A tryptophan at the end of a helix is the landmark of this site, which also holds other aromatic side chains and several lysines and arginines. The target was a PhoP family transcriptional regulator from Nocardioides, possibly a single domain of it, and the binder was a helical minibinder of 94 residues. All structures here were modelled, and every effect on binding is a prediction drawn from them.

Target sequence: MLKVQDVRLDPHERKVWRGDREIRLSRKEFDLLHALMARAGLVVTRAELMEDVWDTTFWTSSKTIDVHLGWLRRKLDDDPRKPRLITTLRGHGLRFETSAETT

Starting binder: MSKKEKLKELFEKIKEVSEKGGDKAEIKLLLAEFLVVFYFFEDEVDNDDPDFKEIMKLMSDNAELFDSVFDKHYAKNIDEIFKLHDEYKKAKNQ

Predicted complex (target, then binder):
């Protein structure tokens, strides 16, 4: 069981919660979230995520990840304009934040 | 038609229209449909599935084309793709 902020992820049962609410994710959305939460606080590159989630040779396009990140943020209720869970670091990768950013 | 067959059909249309210097609006719609079908397709199969590997090889073998089309039409319109995705889901669930 991974827990970061109010998000819990069970890798065995493949279940995710935000607070008390269970979040239903696609298989790739789950794997993307799992890869980020397992490395919470660290920057994970898009190339690393493509390999970990899609098992593909280095396809340099980040667009698959950006689409899935968009779905993830919507399902987790994470505002892309003021994200508290997943931050995009342009030119570097993605980071699951260990603490919510204060306003 | 299976989702694999649909993805291959959509890819060939994107390739054809792109090579002819085709209509910007047509390419954008074809890409949106490809992404939507791919999203549902990847949820139906495991990474080890031969059909999944075939589609991933298709995309990898044509990565320059996909990156070019994505960068031209997708980079600033990601919210539009989400809207089309919702509409596709409603239409296909009838």
């Amino acid at each position: 069981m991974l827990k970061v902020q109010d998000v819990r992820l069970d890798p065995h049962e493949r279940k995710v919660w935000r607070g008390d609410r269970e979040i239903r994710l696609s298989r790739k959305e789950f794997d993307l979230l799992h890869a980020l939460m397992a490395r919470a606080g660290l920057v994970v590159t898009r190339a690393e995520l493509m390999e970990d989630v899609w098992d593909t040779t280095f396809w340099t396009s980040s667009k698959t990840i950006d689409v899935h990140l968009g779905w993830l943020r919507r399902k987790l209720d994470d505002d892309p304009r003021k994200p508290r869970l997943i931050t995009t670091l342009r030119g570097h990768g993605l980071r699951f934040e260990t603490s919510a950013e204060t306003t | 038609m299976s989702k694999k067959e649909k993805l291959k059909e959509l890819f060939e249309k994107i390739k054809e229209v792109s090579e002819k210097g085709g209509d910007k609006a047509e390419i954008k719609l074809l890409l949106a449909e490809f992404l939507v079908v791919f999203y549902f397709f990847e949820d139906e199969v495991d990474n080890d599935d031969p059909d999944f590997k075939e589609i991933m090889k298709l995309m990898s073998d044509n990565a320059e084309l996909f990156d070019s089309v994505f960068d031209k039409h997708y980079a600033k319109n990601i919210d539009e793709i989400f809207k089309l995705h919702d509409e596709y889901k409603k239409a296909k669930n009838q």

At the start, the binder's second helix carried Tyr39 and Glu42 toward the target's Lys28, Glu29 and His68, and the following loop met the target's Arg27. The third helix ran past the target's landmark Trp54, then Trp59 and Lys63, while the fourth lay over the target's Trp71. All mutations were in the binder, and each trial was made on the running best and compared with it.

The first trial put glycine in place of Ser60, and computed binding stayed about level. Neither residue, in the third helix, held a lasting contact with the target, so the interface apparently had little to lose. The starting design remained the running best.

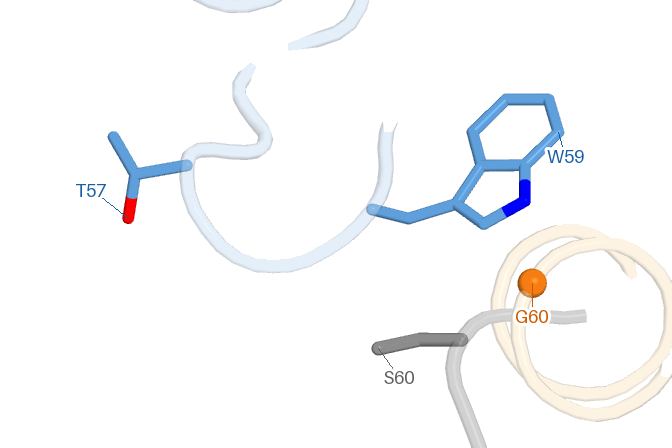
Glycine in place of Ser60 near the target's Thr57 and Trp59, with the old side chain gray, the new one orange and target residues blue. Here and below, any dashes link polar atoms that lie close in one sampled model; the text goes by what most predictions agree on, which may be fewer bonds.

Lysine in place of Asp67, further along that helix, was predicted to be tolerated, without a gain. The aspartate had rested against the target's Ser61 and hydrogen-bonded to it, whereas lysine only grazed the target's Trp59 and Thr60. The binder's Asp43 and Met56 also lost some packing. These losses do not explain the even result, and the mutation was not kept.

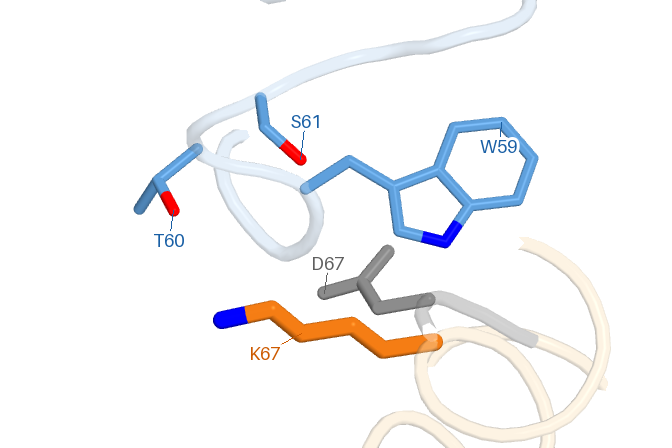
Lysine in place of Asp67, with the target's Trp59, Thr60 and Ser61.

With proline in place of Phe38 and threonine in place of Asp79, the binder was far less likely to bind, by the model. No reliable complex emerged. Phe38 had only brushed the target's Trp54, and Asp79 had no stable partner on the target. Proline may have disrupted the second helix, though the mutations were not tested separately.

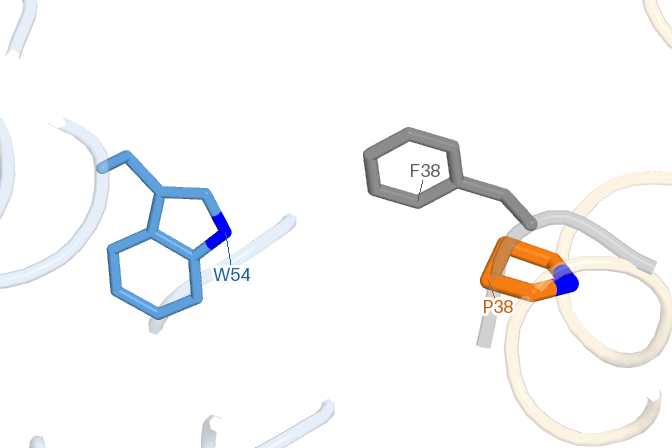
Proline in place of Phe38, beside the target's Trp54.

Histidine in place of Glu42 sent computed binding sharply down. The glutamate had lain against the target's Lys28 and His68 and hydrogen-bonded to its Trp54 and His68, while the variant could not be placed with confidence. A carboxylate suits hydrogen-bond donors next to a lysine, and a bulkier, mostly neutral ring probably could not fill that role.

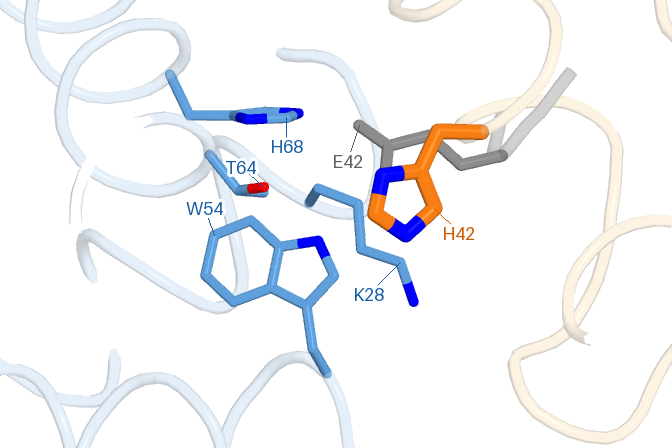
Histidine in place of Glu42, among the target's Lys28, Trp54, Thr64 and His68.

Glutamate in place of Asp67, together with leucine in place of Asp79, was predicted to be severely damaging. The model found no convincing arrangement for the complex. A longer acid might have fitted poorly against the target's Ser61, but the leucine in the fourth helix could also have been responsible.

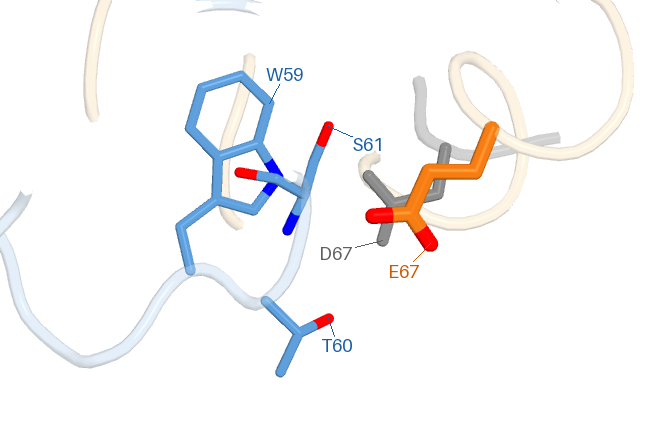
Glutamate in place of Asp67, laid onto the earlier pose near the target's Trp59, Thr60 and Ser61.

Predicted affinity was much lower with proline in place of Ala63. The alanine had made only a glancing contact with the target's Trp59, yet the variant had no dependable binding mode. Proline lacks the backbone hydrogen that a helix needs, so it plausibly distorted the third helix and displaced its interface residues.

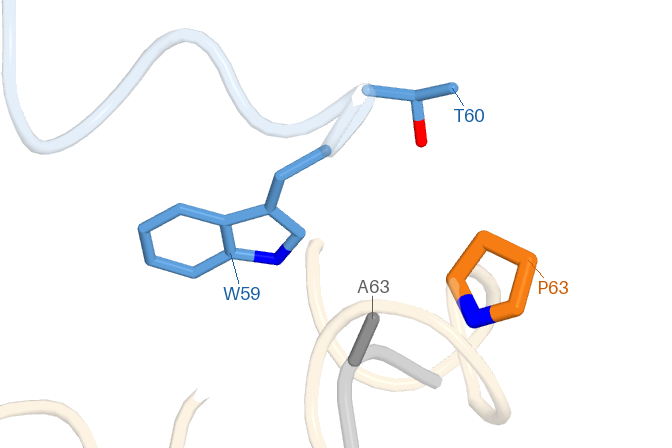
Proline in place of Ala63, laid onto the earlier pose by the target's Trp59 and Thr60.

Methionine in place of Ile78, in the fourth helix, raised computed binding. Isoleucine had lightly touched the target's Asp66 and Val67, and methionine lightly touched its Asp66 and Gly70. A flexible, unbranched chain may fit better over the flat surface at a glycine, although such faint contacts hardly explain the gain. This design became the running best.

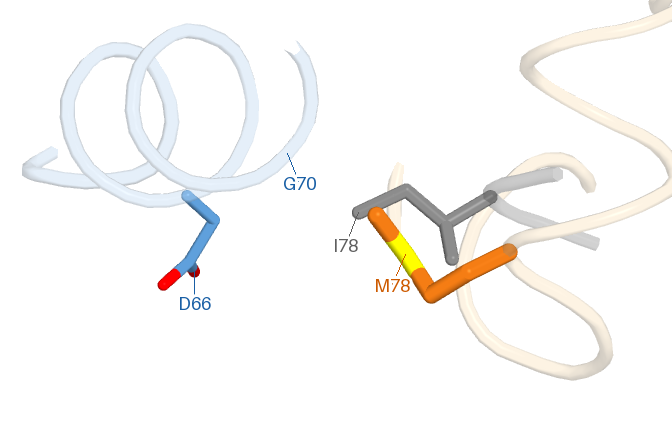
Methionine in place of Ile78, with the old binder laid onto the new pose by the target's Asp66 and Gly70.

The next trial combined valine in place of Tyr39 with threonine in place of Glu42, and predicted affinity was far lower. Tyr39 had leaned on the target's Ser26, Glu29 and Trp71 and hydrogen-bonded to its Glu29 and Lys75, while Glu42 had bridged the target's Trp54 and His68. The variant's placement was uncertain. Both short, branched replacements probably fell short of those partners, and their effects cannot be separated.

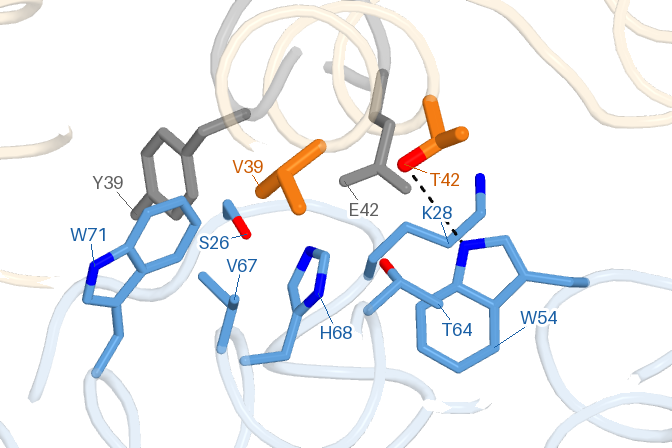
Valine in place of Tyr39 and threonine in place of Glu42, with target residues including Lys28, Trp54, His68 and Trp71.

Histidine in place of Phe70 made the design less likely to bind, by the model. Near the end of the third helix, phenylalanine had covered the target's Lys63 and Val67, but histidine kept only a faint touch on Lys63. The binder's Asp71 also lost its salt bridge to that lysine, although its Asp67 gained packing against the target's Ser61. The smaller, more polar ring seemed a poorer cover for valine and the lysine's carbon chain.

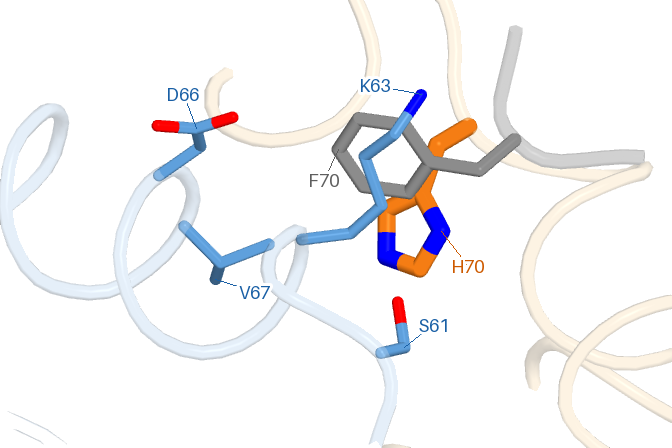
Histidine in place of Phe70, with the target's Ser61, Lys63, Asp66 and Val67.

Valine in place of Phe52 was predicted to be highly damaging. The phenylalanine, early in the third helix, had rested on the target's Trp54, and without it the model produced no trustworthy complex. Valine likely lacked the reach and broad face needed to cover an indole ring.

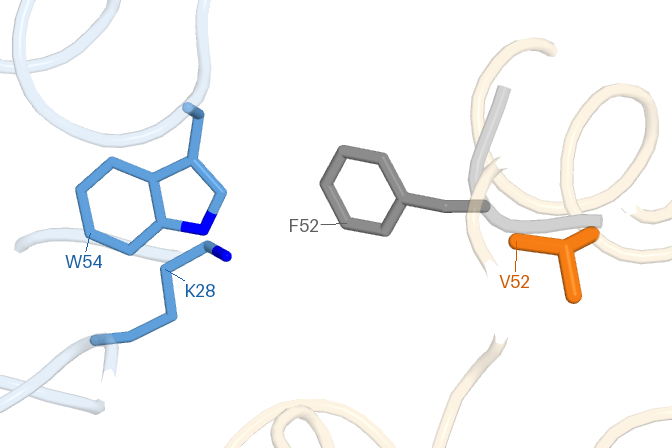
Valine in place of Phe52, laid onto the earlier pose near the target's Lys28 and Trp54.

With asparagine in place of Asp67, computed binding went up by a large margin. Aspartate had hydrogen-bonded to the target's Ser61 and lain against its Lys63. Asparagine kept that packing and hydrogen-bonded to the backbone of Lys63, while the binder's Met78 settled onto the target's Gly70. Since lysine had brought no gain here, the benefit probably came from a short amide able to both donate and accept hydrogen bonds, beyond simply removing negative charge. The design became the running best, with Met78 and Asn67.

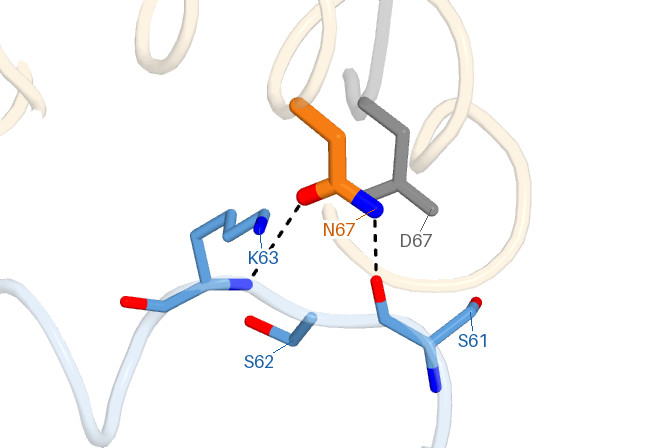
Asparagine in place of Asp67, beside the target's Ser61, Ser62 and Lys63.

Phenylalanine in place of Lys53 and isoleucine in place of Met56 left the binder much less likely to bind, by the model. Lys53 had not engaged the target consistently, but Met56 had nestled against the target's Trp54. The variant yielded no credible pose. Branched isoleucine may have followed the ring less well than methionine, though the added phenylalanine could have contributed.

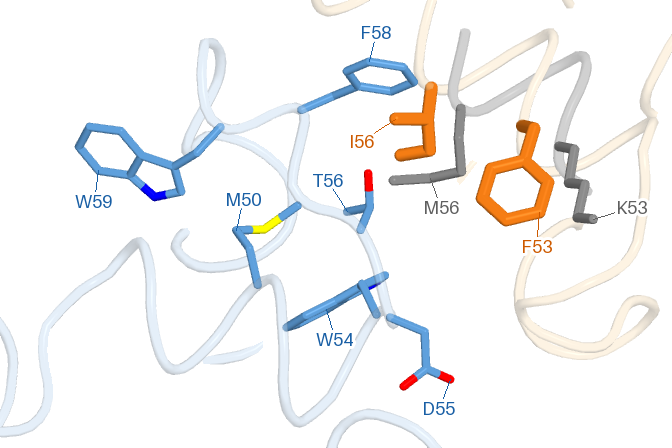
Isoleucine in place of Met56 and phenylalanine in place of Lys53, with target residues including Trp54, Phe58 and Trp59.

Predicted affinity was far lower with aspartate in place of Glu42 and glutamine in place of Lys57. Aspartate preserved the hydrogen bonds to the target's Trp54 and His68 and added a salt bridge to its Lys28, and glutamine newly reached the target's Phe58. Other packing was gained too, but the binder's Met56 left the target's Trp54 and its Met78 left the target's Val67. The shorter acid may have pulled the binder out of position, although the contacts do not clearly account for so large a drop.

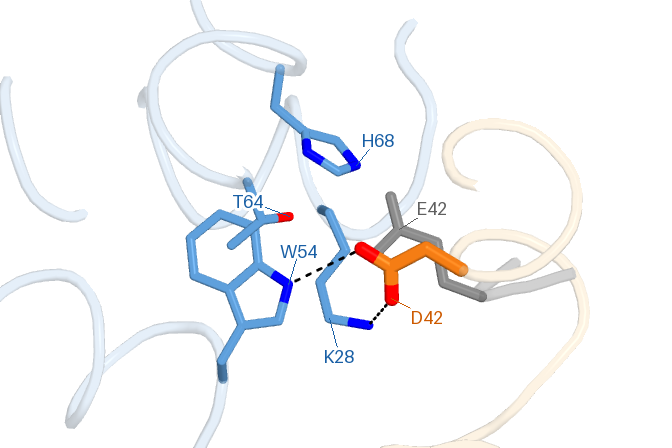
Aspartate in place of Glu42, among the target's Lys28, Trp54, Thr64 and His68.

Leucine in place of Phe52, paired with tryptophan in place of Phe70, drove computed binding steeply down. Leucine lost the contact with the target's Trp54, consistent with the earlier valine result. Tryptophan stayed against the target's Lys63 but gave up its Asp66 and Val67, perhaps being too bulky to lie flat. The binder's Tyr39 also shifted, losing its hydrogen bond to the target's Lys75. Either mutation could have caused the decline.

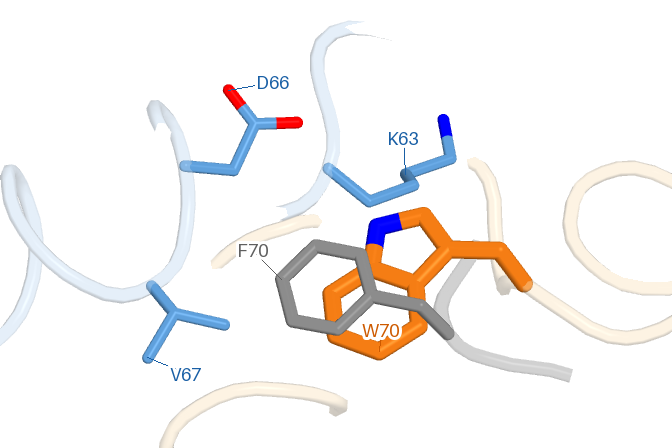
Tryptophan in place of Phe70, with the target's Lys63, Asp66 and Val67.

Methionine in place of Ala63 and valine in place of Ile81 were together predicted to be very damaging. Alanine had sat against the target's Ser61, whereas methionine merely skimmed its Phe58. Isoleucine had covered the target's Trp71, whereas valine only grazed its Val67. The binder's Met56 also slipped off the target's Trp54. Crowding at one position and lost reach at the other were both plausible causes.

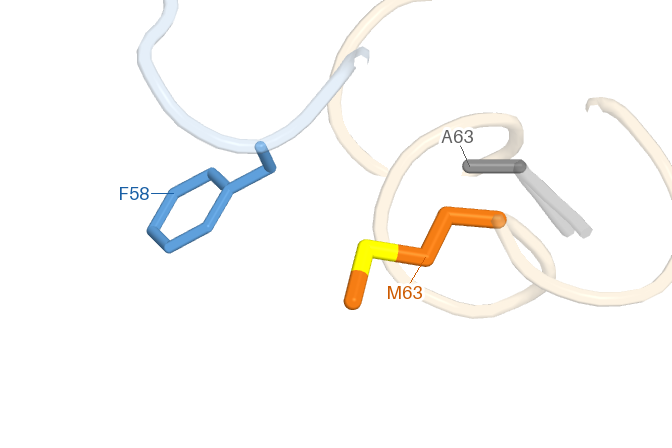
Methionine in place of Ala63, with the old binder laid onto the new pose near the target's Phe58.

With glycine in place of Asp46 and tyrosine in place of Phe70, predicted affinity was higher. Glycine gave up a salt bridge to the target's Arg27, and tyrosine kept the phenylalanine's packing against the target's Lys63, Asp66 and Val67. Glycine might have eased the binder's loop, or the hydroxyl might have suited the charged surroundings, but the contacts do not show why the pair helped. Both mutations were carried into the running best.

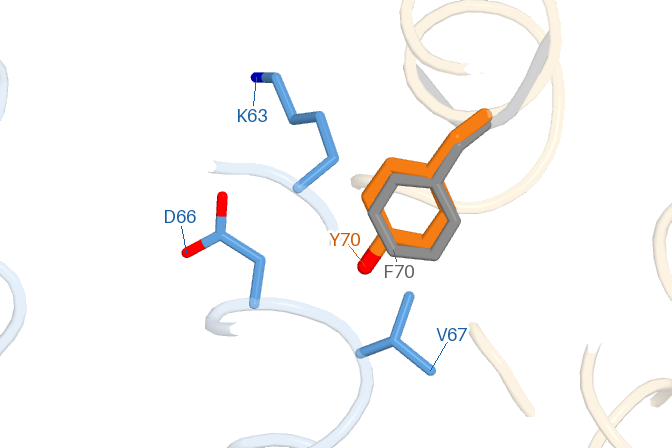
Tyrosine in place of Phe70, against the target's Lys63, Asp66 and Val67.

Aspartate in place of Tyr70 made the binder far less likely to bind, by the model. The ring's contacts with the target's Lys63, Asp66 and Val67 vanished, and the binder's Tyr39 again lost its bond to the target's Lys75. A short acid probably left the valine poorly covered and may have been repelled by the target's Asp66.

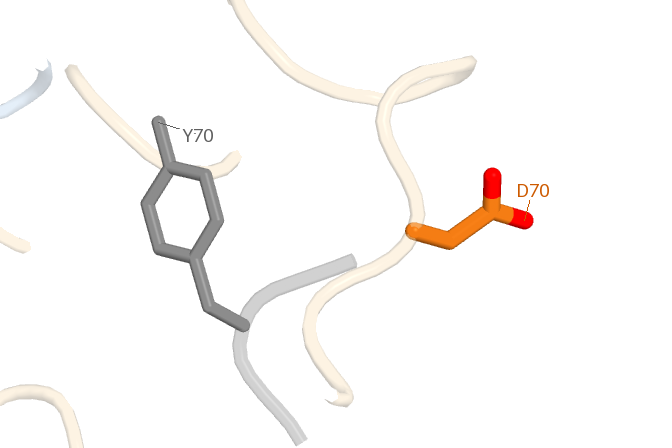
Aspartate in place of Tyr70, with the old binder laid onto the new pose and no target residue near enough to draw.

Arginine in place of Lys57 left computed binding essentially unchanged. Neither side chain made lasting contact with the target, and the charge was conserved. The running best stood.

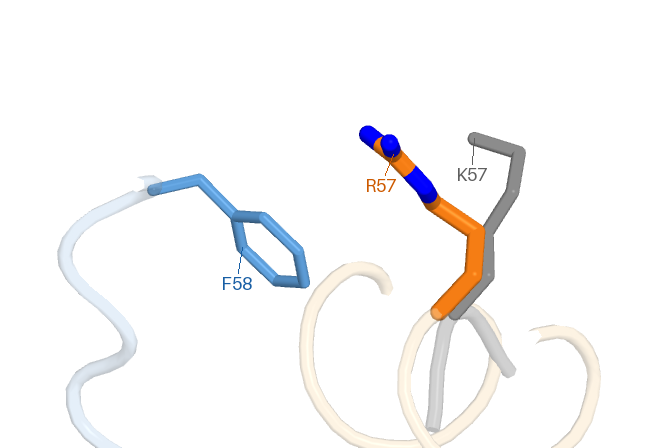
Arginine in place of Lys57, near the target's Phe58.

The best design overall carried Gly46, Asn67, Tyr70 and Met78. Its modelled interface was confident, and its predicted affinity was far higher than that of the start.

Final binder: MSKKEKLKELFEKIKEVSEKGGDKAEIKLLLAEFLVVFYFFEDEVGNDDPDFKEIMKLMSDNAELFNSVYDKHYAKNMDEIFKLHDEYKKAKNQ

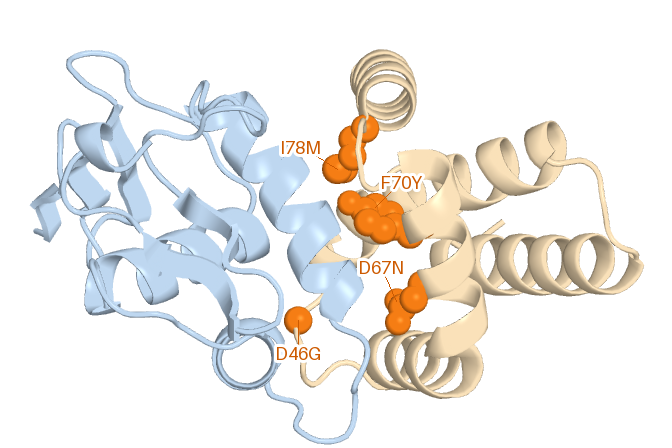
The whole final complex, with the target pale blue, the binder pale orange and side chains that differ from the start as orange spheres.

The predictions favored keeping the target's Trp54 enclosed, with the binder's Phe52 against its ring and Glu42 hydrogen-bonded to it and to the target's His68. They favored a short neutral amide at binder position 67, which in the final model bonded to the target's Ser61 and lay against its Lys63. Position 70 did best with phenylalanine or tyrosine over the target's Lys63 and Val67, and position 78 with methionine near the target's Gly70. Tyr39, Met56 and Ile81 of the binder also appeared worth keeping against the target's tryptophans, though each was changed only alongside another mutation.

The models disfavored proline within the interface helices, smaller aliphatic residues at binder position 52, histidine or aspartate at 70, and every design that replaced Glu42. Binder positions 57 and 60 tolerated the single mutations tried, and the salt bridge from position 46 appeared dispensable.